# A nanobody interface with an AraC/XylS-type helix-turn-helix domain

The target is an HTH araC/xylS-type domain-containing protein from Blastocatellia bacterium AA13, and the sequence used may be a single domain of it. The site lies mainly on helices in its C-terminal half and on the short loops beside them. All structures and binding outcomes described here are computed from models of the complex, and none is measured.

Target sequence: MDHRIQRAVQFIEANYSKNISLHDLTKCANLSESHFLYLFKLEMKLSPAKYLKRSRIQKAAELLRSNEPVSIKEAMMSVGITDKSNFTRSFKAVFGVSPREYRAGIKEDQ

Starting nanobody (VHH, 123 residues): QVQLVETGGGLVQAGGSLRLSCVASGGDFRIFEMGWFRQAPGKERDFVAGIYLKAGITYYQDSVKGRFTISRDNAKNTVYLQMNSLKPEDTAVYYCKAAAVSLSRPGEPIRVWGRGTLVTVSS

Predicted complex (target, then binder):
Amino acid sequence: MDHRIQRAVQFIEANYSKNISLHDLTKCANLSESHFLYLFKLEMKLSPAKYLKRSRIQKAAELLRSNEPVSIKEAMMSVGITDKSNFTRSFKAVFGVSPREYRAGIKEDQ
Amino acid sequence: QVQLVETGGGLVQAGGSLRLSCVASGGDFRIFEMGWFRQAPGKERDFVAGIYLKAGITYYQDSVKGRFTISRDNAKNTVYLQMNSLKPEDTAVYYCKAAAVSLSRPGEPIRVWGRGTLVTVSS
């Protein structure tokens, strides 16, 4: 992976819970906006916005299945998502089920 | 009404490889997660590997990381477990498990086991 794109990915992984602008990412990568968007999609197969969204959803999922699980609202807020409808829709897009359904996966005893 | 059928078990020498398959069916359910568990003689059934079918996100028990790979073919409702560098300690009945939601009724996910397939690794 191009090290400039790797820096942008690392910035997203460290700051996903905060507002991240395109300017923050291009400054981190030291690239123009158009070159950054092209190179990021080439390397990651996703736009930066979609990558951030996926990262947030994956981190929320980890919180929901942790040994000390938090509420769905707490998980959502912890990853920087404030709209419950958007969170549920985004979570379903990644995992195919609602956050509540996800919590009861194959590792749960029945 | 979800059913799981495992295939691919057998006898293999230590250091060898096997590929397990699990085919899922269940028309009124959407399966969202599948995985593999194993039960060695005299032991409890232990988690091996899992996959979230829509996103393709995988996760593994530490003892199999780097040796086993779970994958899916969503068009065939099938998951695979590629097992490389097999050890006698991997000898177990391997069970497929799925978590699914009803397409028609809200409720808690159901969890379904397959019948299992025996893997024997000889020294």

Residues are numbered sequentially along each chain, without an antibody numbering scheme. At the outset, the binder's CDR1 lies against the target's R65, G96, V97, G105 and I106. CDR2 covers the target's A93 to F95 and reaches R54, Q58, R65 and Y102, while CDR3 follows the target's C-terminal stretch. Each variant carries one swap and is compared with the baseline, the best design up to that point.

## The base of CDR3 and the CDR2 face

Swapping A to V at position 98, in CDR3, renders the binder no more or less sticky toward the target in the model. Alanine only grazes the target's I106, and valine does the same. Elsewhere, the binder's I57 loses touch with the target's Q58. The added bulk appears to find no useful surface, and the baseline stands.

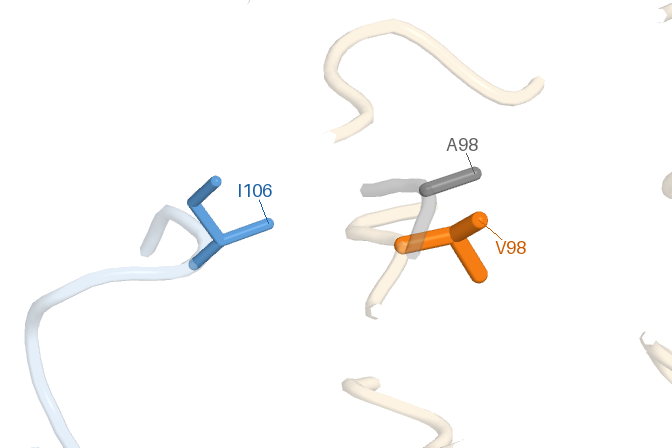
A to V at binder position 98 beside the target's I106, with the old side chain in gray, the new one in orange and target residues in blue. Each close-up shows one of several predicted models, with close polar atoms joined by dashes; the text goes by what most predictions agree on, which may be fewer bonds.

The swap of Y to P at position 52, in CDR2, reduces predicted affinity. Tyrosine hydrogen-bonds to the target's R65 and Y102 and rests against both, as well as F95. The proline variant cannot be placed reliably, so its contacts are unknown. Proline restricts the backbone and lacks an amide hydrogen, which may disturb the loop. It is not kept.

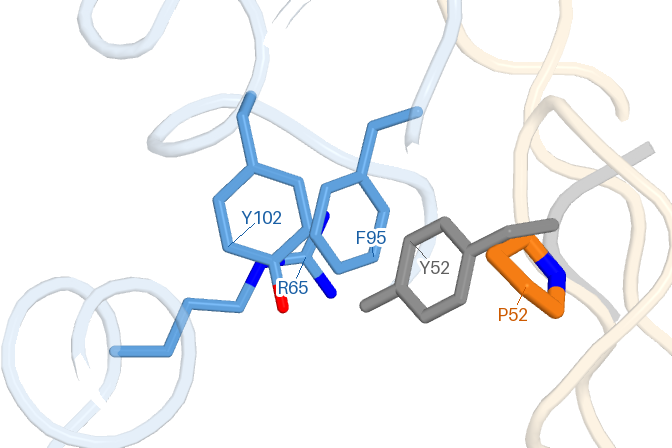
Y to P at binder position 52, with the variant laid onto the earlier pose near the target's R65, F95 and Y102.

A variant with Y to R at position 52 is also expected to bind more weakly, and it too has no dependable placement. Arginine would bring a long, positively charged side chain toward the target's R65 and the nonpolar ring of F95, a plausible mismatch with both. The baseline is unchanged.

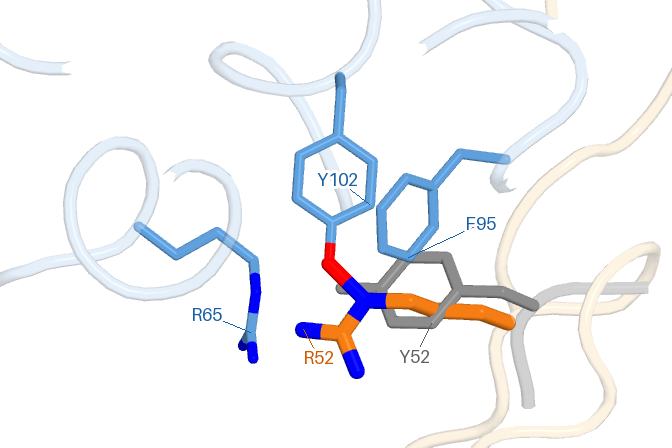
Y to R at binder position 52, with the target's R65, F95 and Y102.

Changing I to Q at position 57, also in CDR2, leaves modelled stickiness about the same. Isoleucine sits against the target's Q58 and F95, whereas glutamine only brushes E62, F95 and Y102. The binder's K54 and Y59 pick up the target's F95 and K107, respectively, while its F32 loses the target's G105. These changes may roughly cancel, and the swap is set aside.

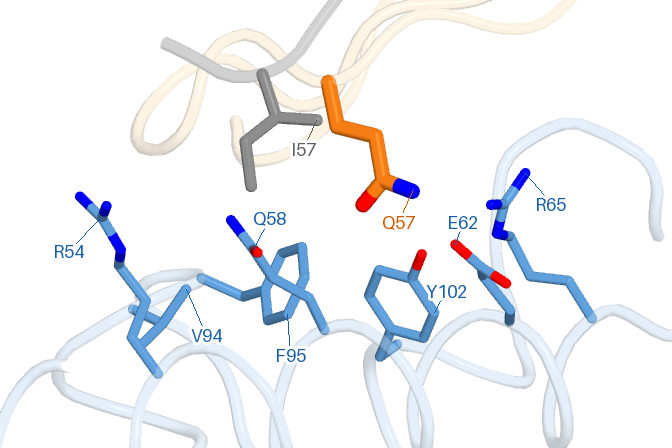
I to Q at binder position 57, among target residues including Q58, E62, F95 and Y102.

## CDR1 and the adjoining CDR2 surface

The swap of F to D at position 32, in CDR1, lowers predicted affinity. Phenylalanine lies against the target's V97 and G105, and the aspartate variant yields no trustworthy arrangement. A short, charged side chain probably covers this nonpolar patch poorly and is costly to remove from water. The baseline retains phenylalanine.

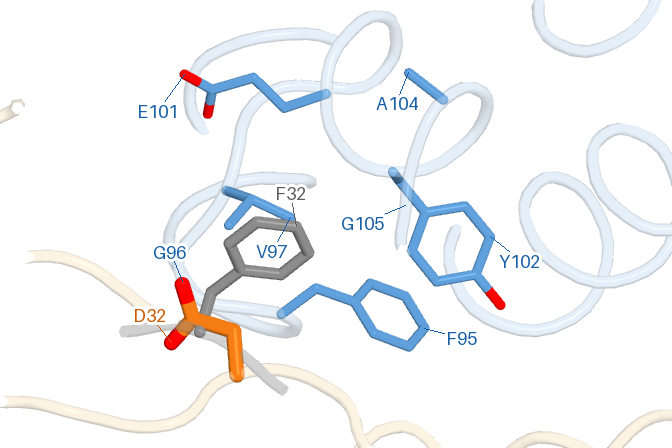
F to D at binder position 32, with target residues including V97, Y102 and G105.

With G to H at position 35, at the end of CDR1, the variant is computed to bind more weakly. Glycine makes only glancing contact with the target's I106, and with histidine the complex is uncertain. There may be too little room for a ring, either at the interface or within the nanobody itself. Glycine stays.

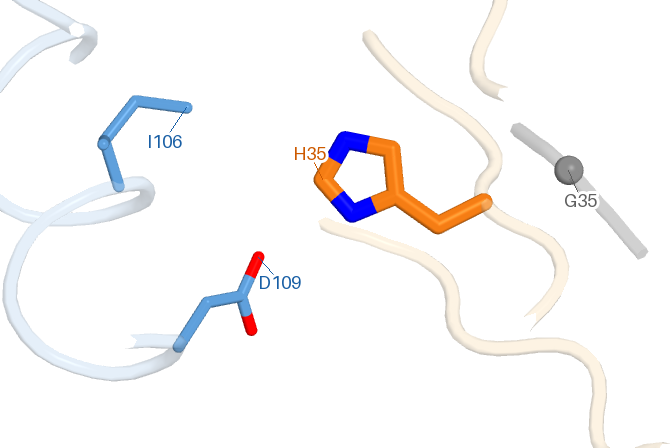
G to H at binder position 35, with the target's I106 and D109.

Swapping I to F at position 57 makes the binder stickier toward the target, according to the prediction. The ring keeps isoleucine's contacts with the target's Q58 and F95 and extends to R54 and V94. The binder's K54 also gains the target's F95, although its F32 and R111 lose their hold on the target's G105, and R111 no longer rests against A104. A broad aromatic face likely suits this surface, since the aliphatic stems of arginine and glutamine offer nonpolar contact too. This variant becomes the baseline.

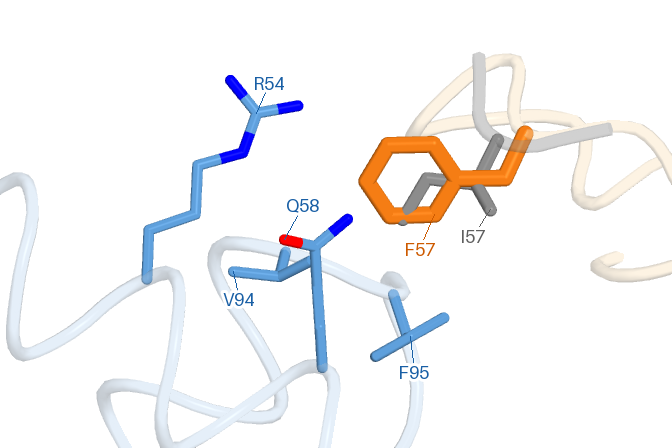
I to F at binder position 57, with the target's R54, Q58, V94 and F95.

## Around the target's V97 and E101

The swap of F to R at position 32 sharply reduces predicted affinity. In the current baseline, phenylalanine leans on the target's V97; with arginine, the model does not settle on a placement. Since charges of both signs fare poorly, the position probably needs nonpolar character. The swap is dropped.

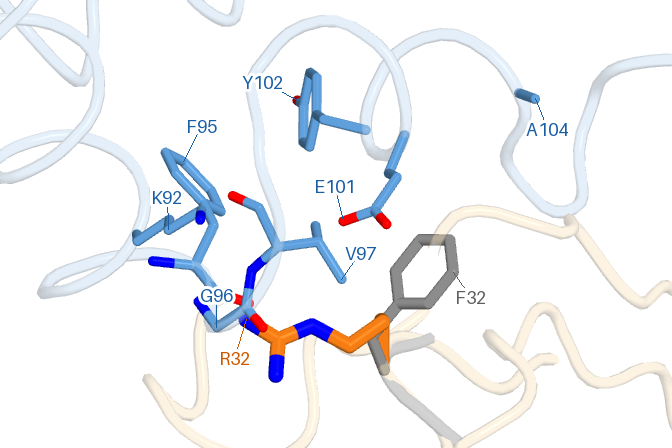
F to R at binder position 32, with the variant laid onto the earlier pose near target residues including F95, V97 and Y102.

The variant with V to F at position 101, in CDR3, is predicted to bind much more weakly. Valine fits against the target's V97 and E101, whereas the phenylalanine variant has no reliable binding geometry. A large, rigid ring may simply not fit here. The baseline keeps valine.

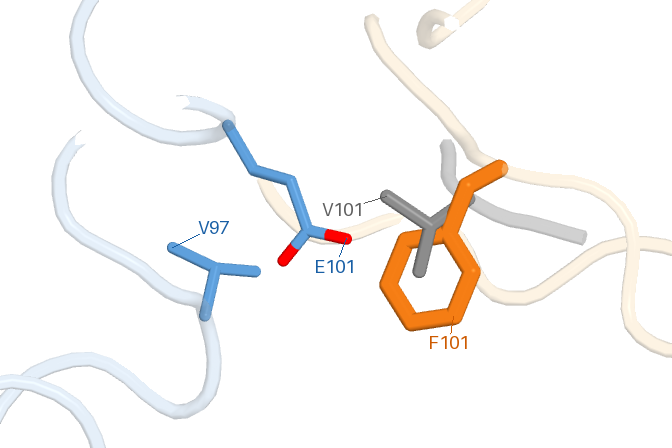
V to F at binder position 101, with the target's V97 and E101.

Changing P to V at position 109, further along CDR3, renders the binder stickier in the model. Both residues touch the target's E101 and A104, so the visible gains lie elsewhere. The backbone of the binder's G107 now hydrogen-bonds to the target's E101, and the binder's F32 regains the target's G105. Releasing proline's constraint may let the loop settle more closely while valine preserves the nonpolar contact. The swap joins F57 in the baseline.

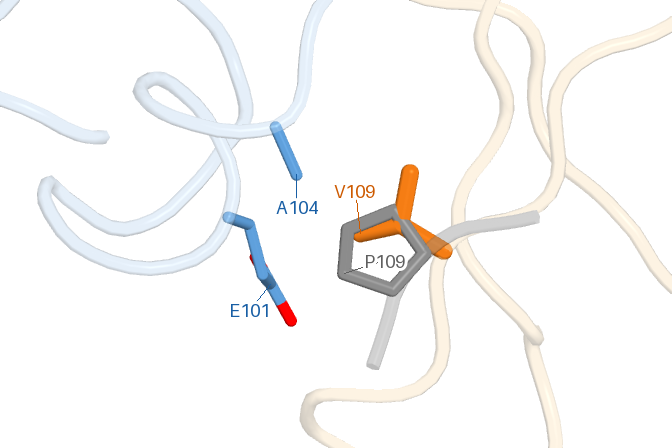
P to V at binder position 109, with the target's E101 and A104.

## The F95 surface and its surroundings

The swap of Y to A at position 52 greatly enhances predicted affinity. Tyrosine's hydrogen bonds to the target's R65 and Y102 disappear, and the binder shifts so that alanine nestles against the target's V94 and F95. The binder's F32 trades the target's G105 for Y102. Its E33 leaves the target's I106, comes to rest against F95 and hydrogen-bonds to Y102.

Tyrosine, for all its contacts, may have been propping the surfaces apart. This reading fits the earlier variants, although they were made on a different baseline: arginine is also bulky, and proline constrains the backbone as alanine does not. A52 is carried into the new baseline.

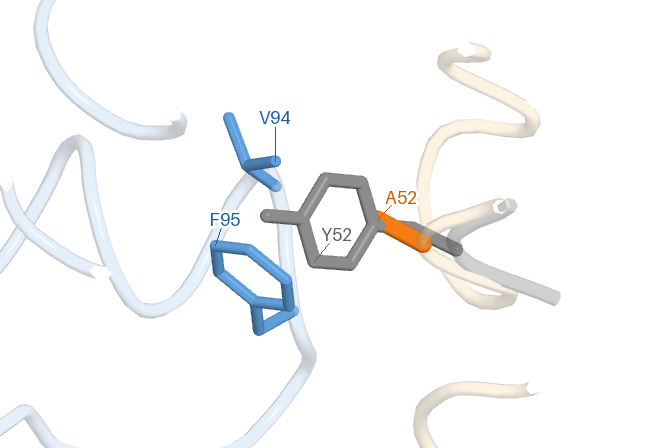
Y to A at binder position 52, with the old binder laid onto the new pose beside the target's V94 and F95.

With I to V at position 31, in CDR1, the variant is expected to bind no differently. Neither side chain keeps up any contact with the target, so trimming a methylene group probably leaves the interface alone. The swap is not adopted.

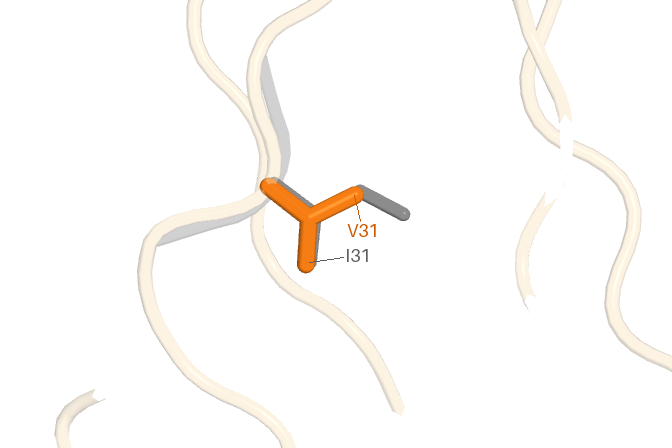
I to V at binder position 31, with no target residue close enough to be drawn.

Swapping Y to E at position 59, in CDR2, makes the binder far less sticky in the prediction. Tyrosine rests against the target's Q58. Glutamate forms a salt bridge with the target's R65 but also comes close to its negatively charged E62. The binder shifts, its A52 losing the target's V94 and its F57 losing Y51 and S55. Repulsion and the loosened CDR2 fit likely outweigh the new ion pair, and the baseline stands.

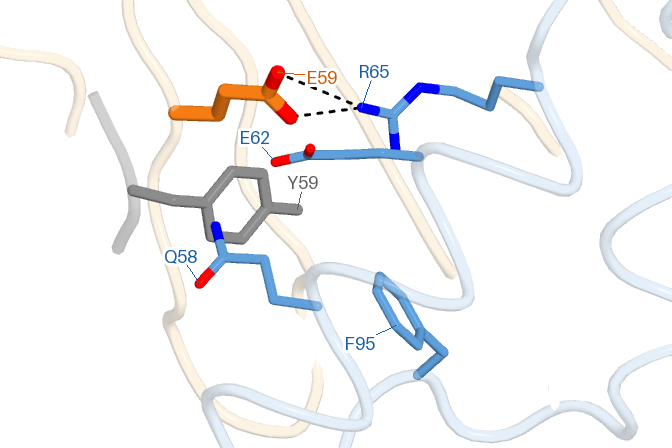
Y to E at binder position 59, with the target's Q58, E62, R65 and F95.

## CDR3 and the edges of the site

The swap of K to L at position 97, at the base of CDR3, greatly reduces computed affinity. In the baseline, lysine now forms a salt bridge with the target's D109. Leucine cannot supply that charge, and the variant's placement is unresolved. Loss of the ion pair is the simplest explanation, and lysine is retained.

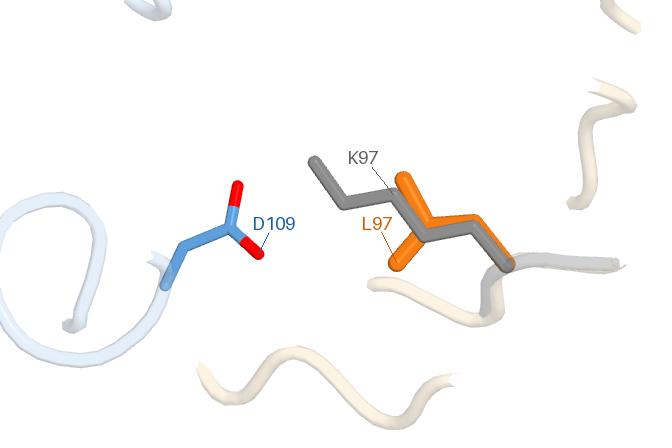
K to L at binder position 97, with the variant laid onto the earlier pose near the target's D109.

The variant with L to R at position 103, in CDR3, is predicted to bind about as well as the baseline. Neither residue engages the target consistently, so the added charge appears to have no partner. Leucine remains.

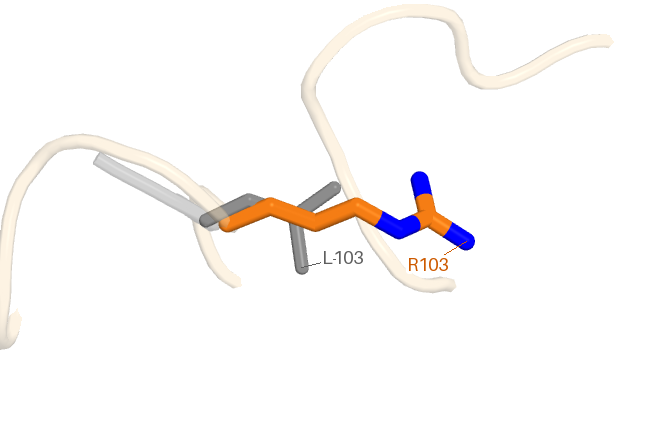
L to R at binder position 103, with no target residue near enough to be shown.

Next door, S to T at position 104 leaves the binder's modelled stickiness essentially unchanged. Both small hydroxyl-bearing residues lack lasting contact with the target, and the extra methyl group seems to matter little. The swap is not carried forward.

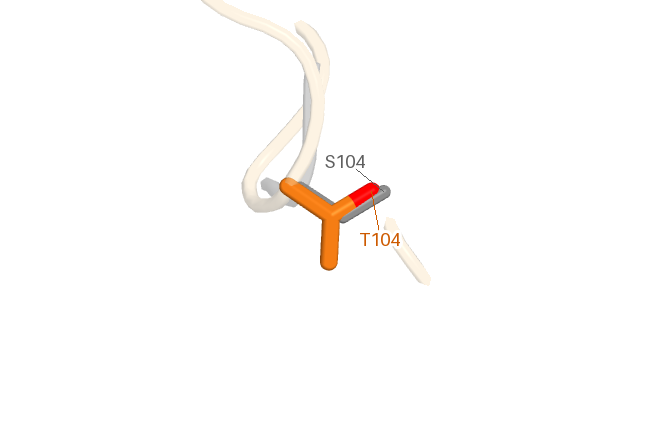
S to T at binder position 104, with no target residue within drawing range.

Back in CDR2, the swap of F to T at position 57 reduces predicted affinity. In the present pose, phenylalanine spans the target's Y51, R54, S55 and Q58. Threonine keeps Q58 and hydrogen-bonds to R54, but no longer reaches Y51 or S55. Since isoleucine and glutamine fared alike and phenylalanine improved on isoleucine, broad coverage seems to count for more than polarity. F57 stays.

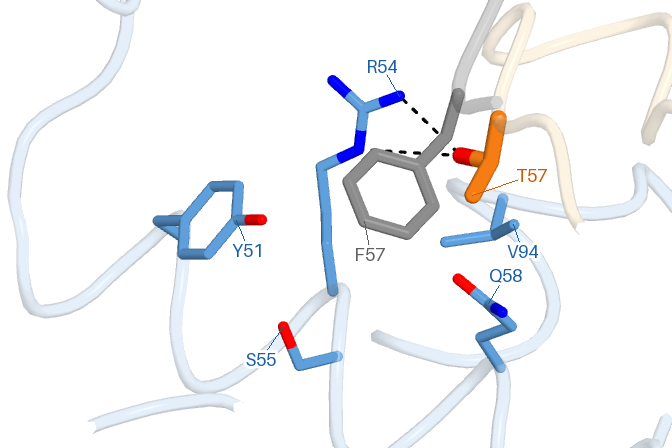
F to T at binder position 57, with the target's Y51, R54, S55, Q58 and V94.

All told, the variant with V to E at position 101 is expected to bind no differently. Glutamate preserves valine's contact with the target's V97 but approaches the like charge of the target's E101. The binder's K54, V109 and R111 also lose contact with the target's G96, A104 and D109, respectively. The contacts do not explain why this costs so little, though a flexible side chain may adapt where phenylalanine could not. The baseline is kept.

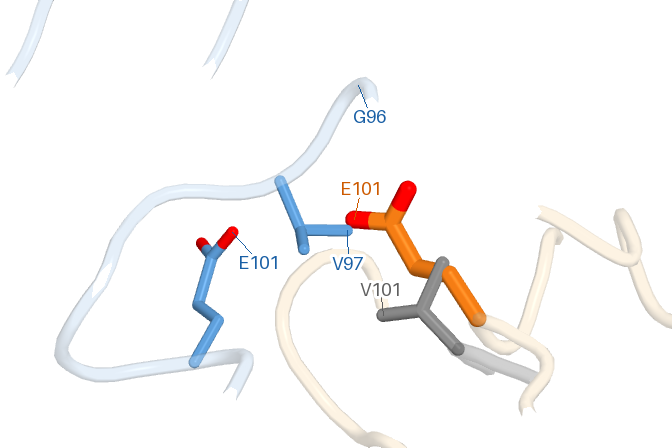
V to E at binder position 101, with the target's G96, V97 and E101.

## The assembled interface

The best design combines I to F at position 57, P to V at position 109 and Y to A at position 52. It is predicted to bind far more strongly than the starting nanobody, and its interface is modelled with confidence.

Final sequence: QVQLVETGGGLVQAGGSLRLSCVASGGDFRIFEMGWFRQAPGKERDFVAGIALKAGFTYYQDSVKGRFTISRDNAKNTVYLQMNSLKPEDTAVYYCKAAAVSLSRPGEVIRVWGRGTLVTVSS

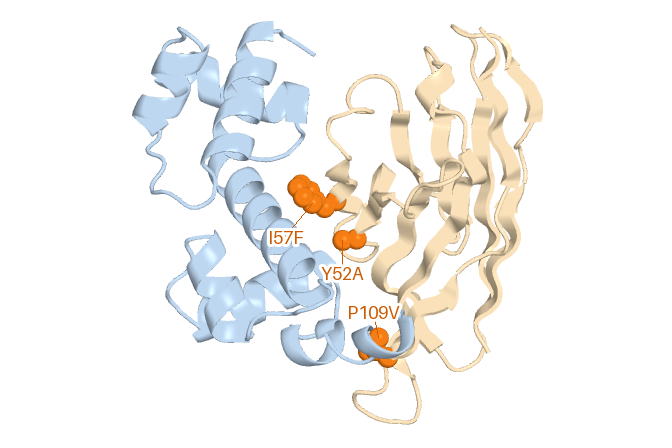
The whole final complex, with the target in pale blue, the binder in pale orange and side chains that differ from the start as orange spheres.

In CDR2, the predictions favor a small, unconstrained residue at position 52, against the target's V94 and F95, and an aromatic ring at 57, across the helix bearing Y51 to Q58. They favor tyrosine over glutamate at 59, beside the target's Q58. In CDR1, they favor a nonpolar ring at 32, against the target's V97 and Y102. In CDR3, they favor a positive charge at 97 for the target's D109, a side chain less bulky than phenylalanine at 101, and valine over proline at 109.

Other modelled contacts are untested by any swap. The binder's R30, A55 and R111 hydrogen-bond to the target's backbone, its E33 hydrogen-bonds to the target's Y102, and its framework K65 pairs with the target's E13. Binder positions 31, 98, 103 and 104 tolerate the swaps tried, without predicted gain.

The predictions argue against charge at binder position 32, histidine at 35, bulk or proline at 52, threonine in place of the ring at 57, an acid at 59, leucine at 97 and a large ring at 101. Overall, they favor a close fit over the target's V94 to V97 surface and its flanking helices, even at the cost of individual hydrogen bonds.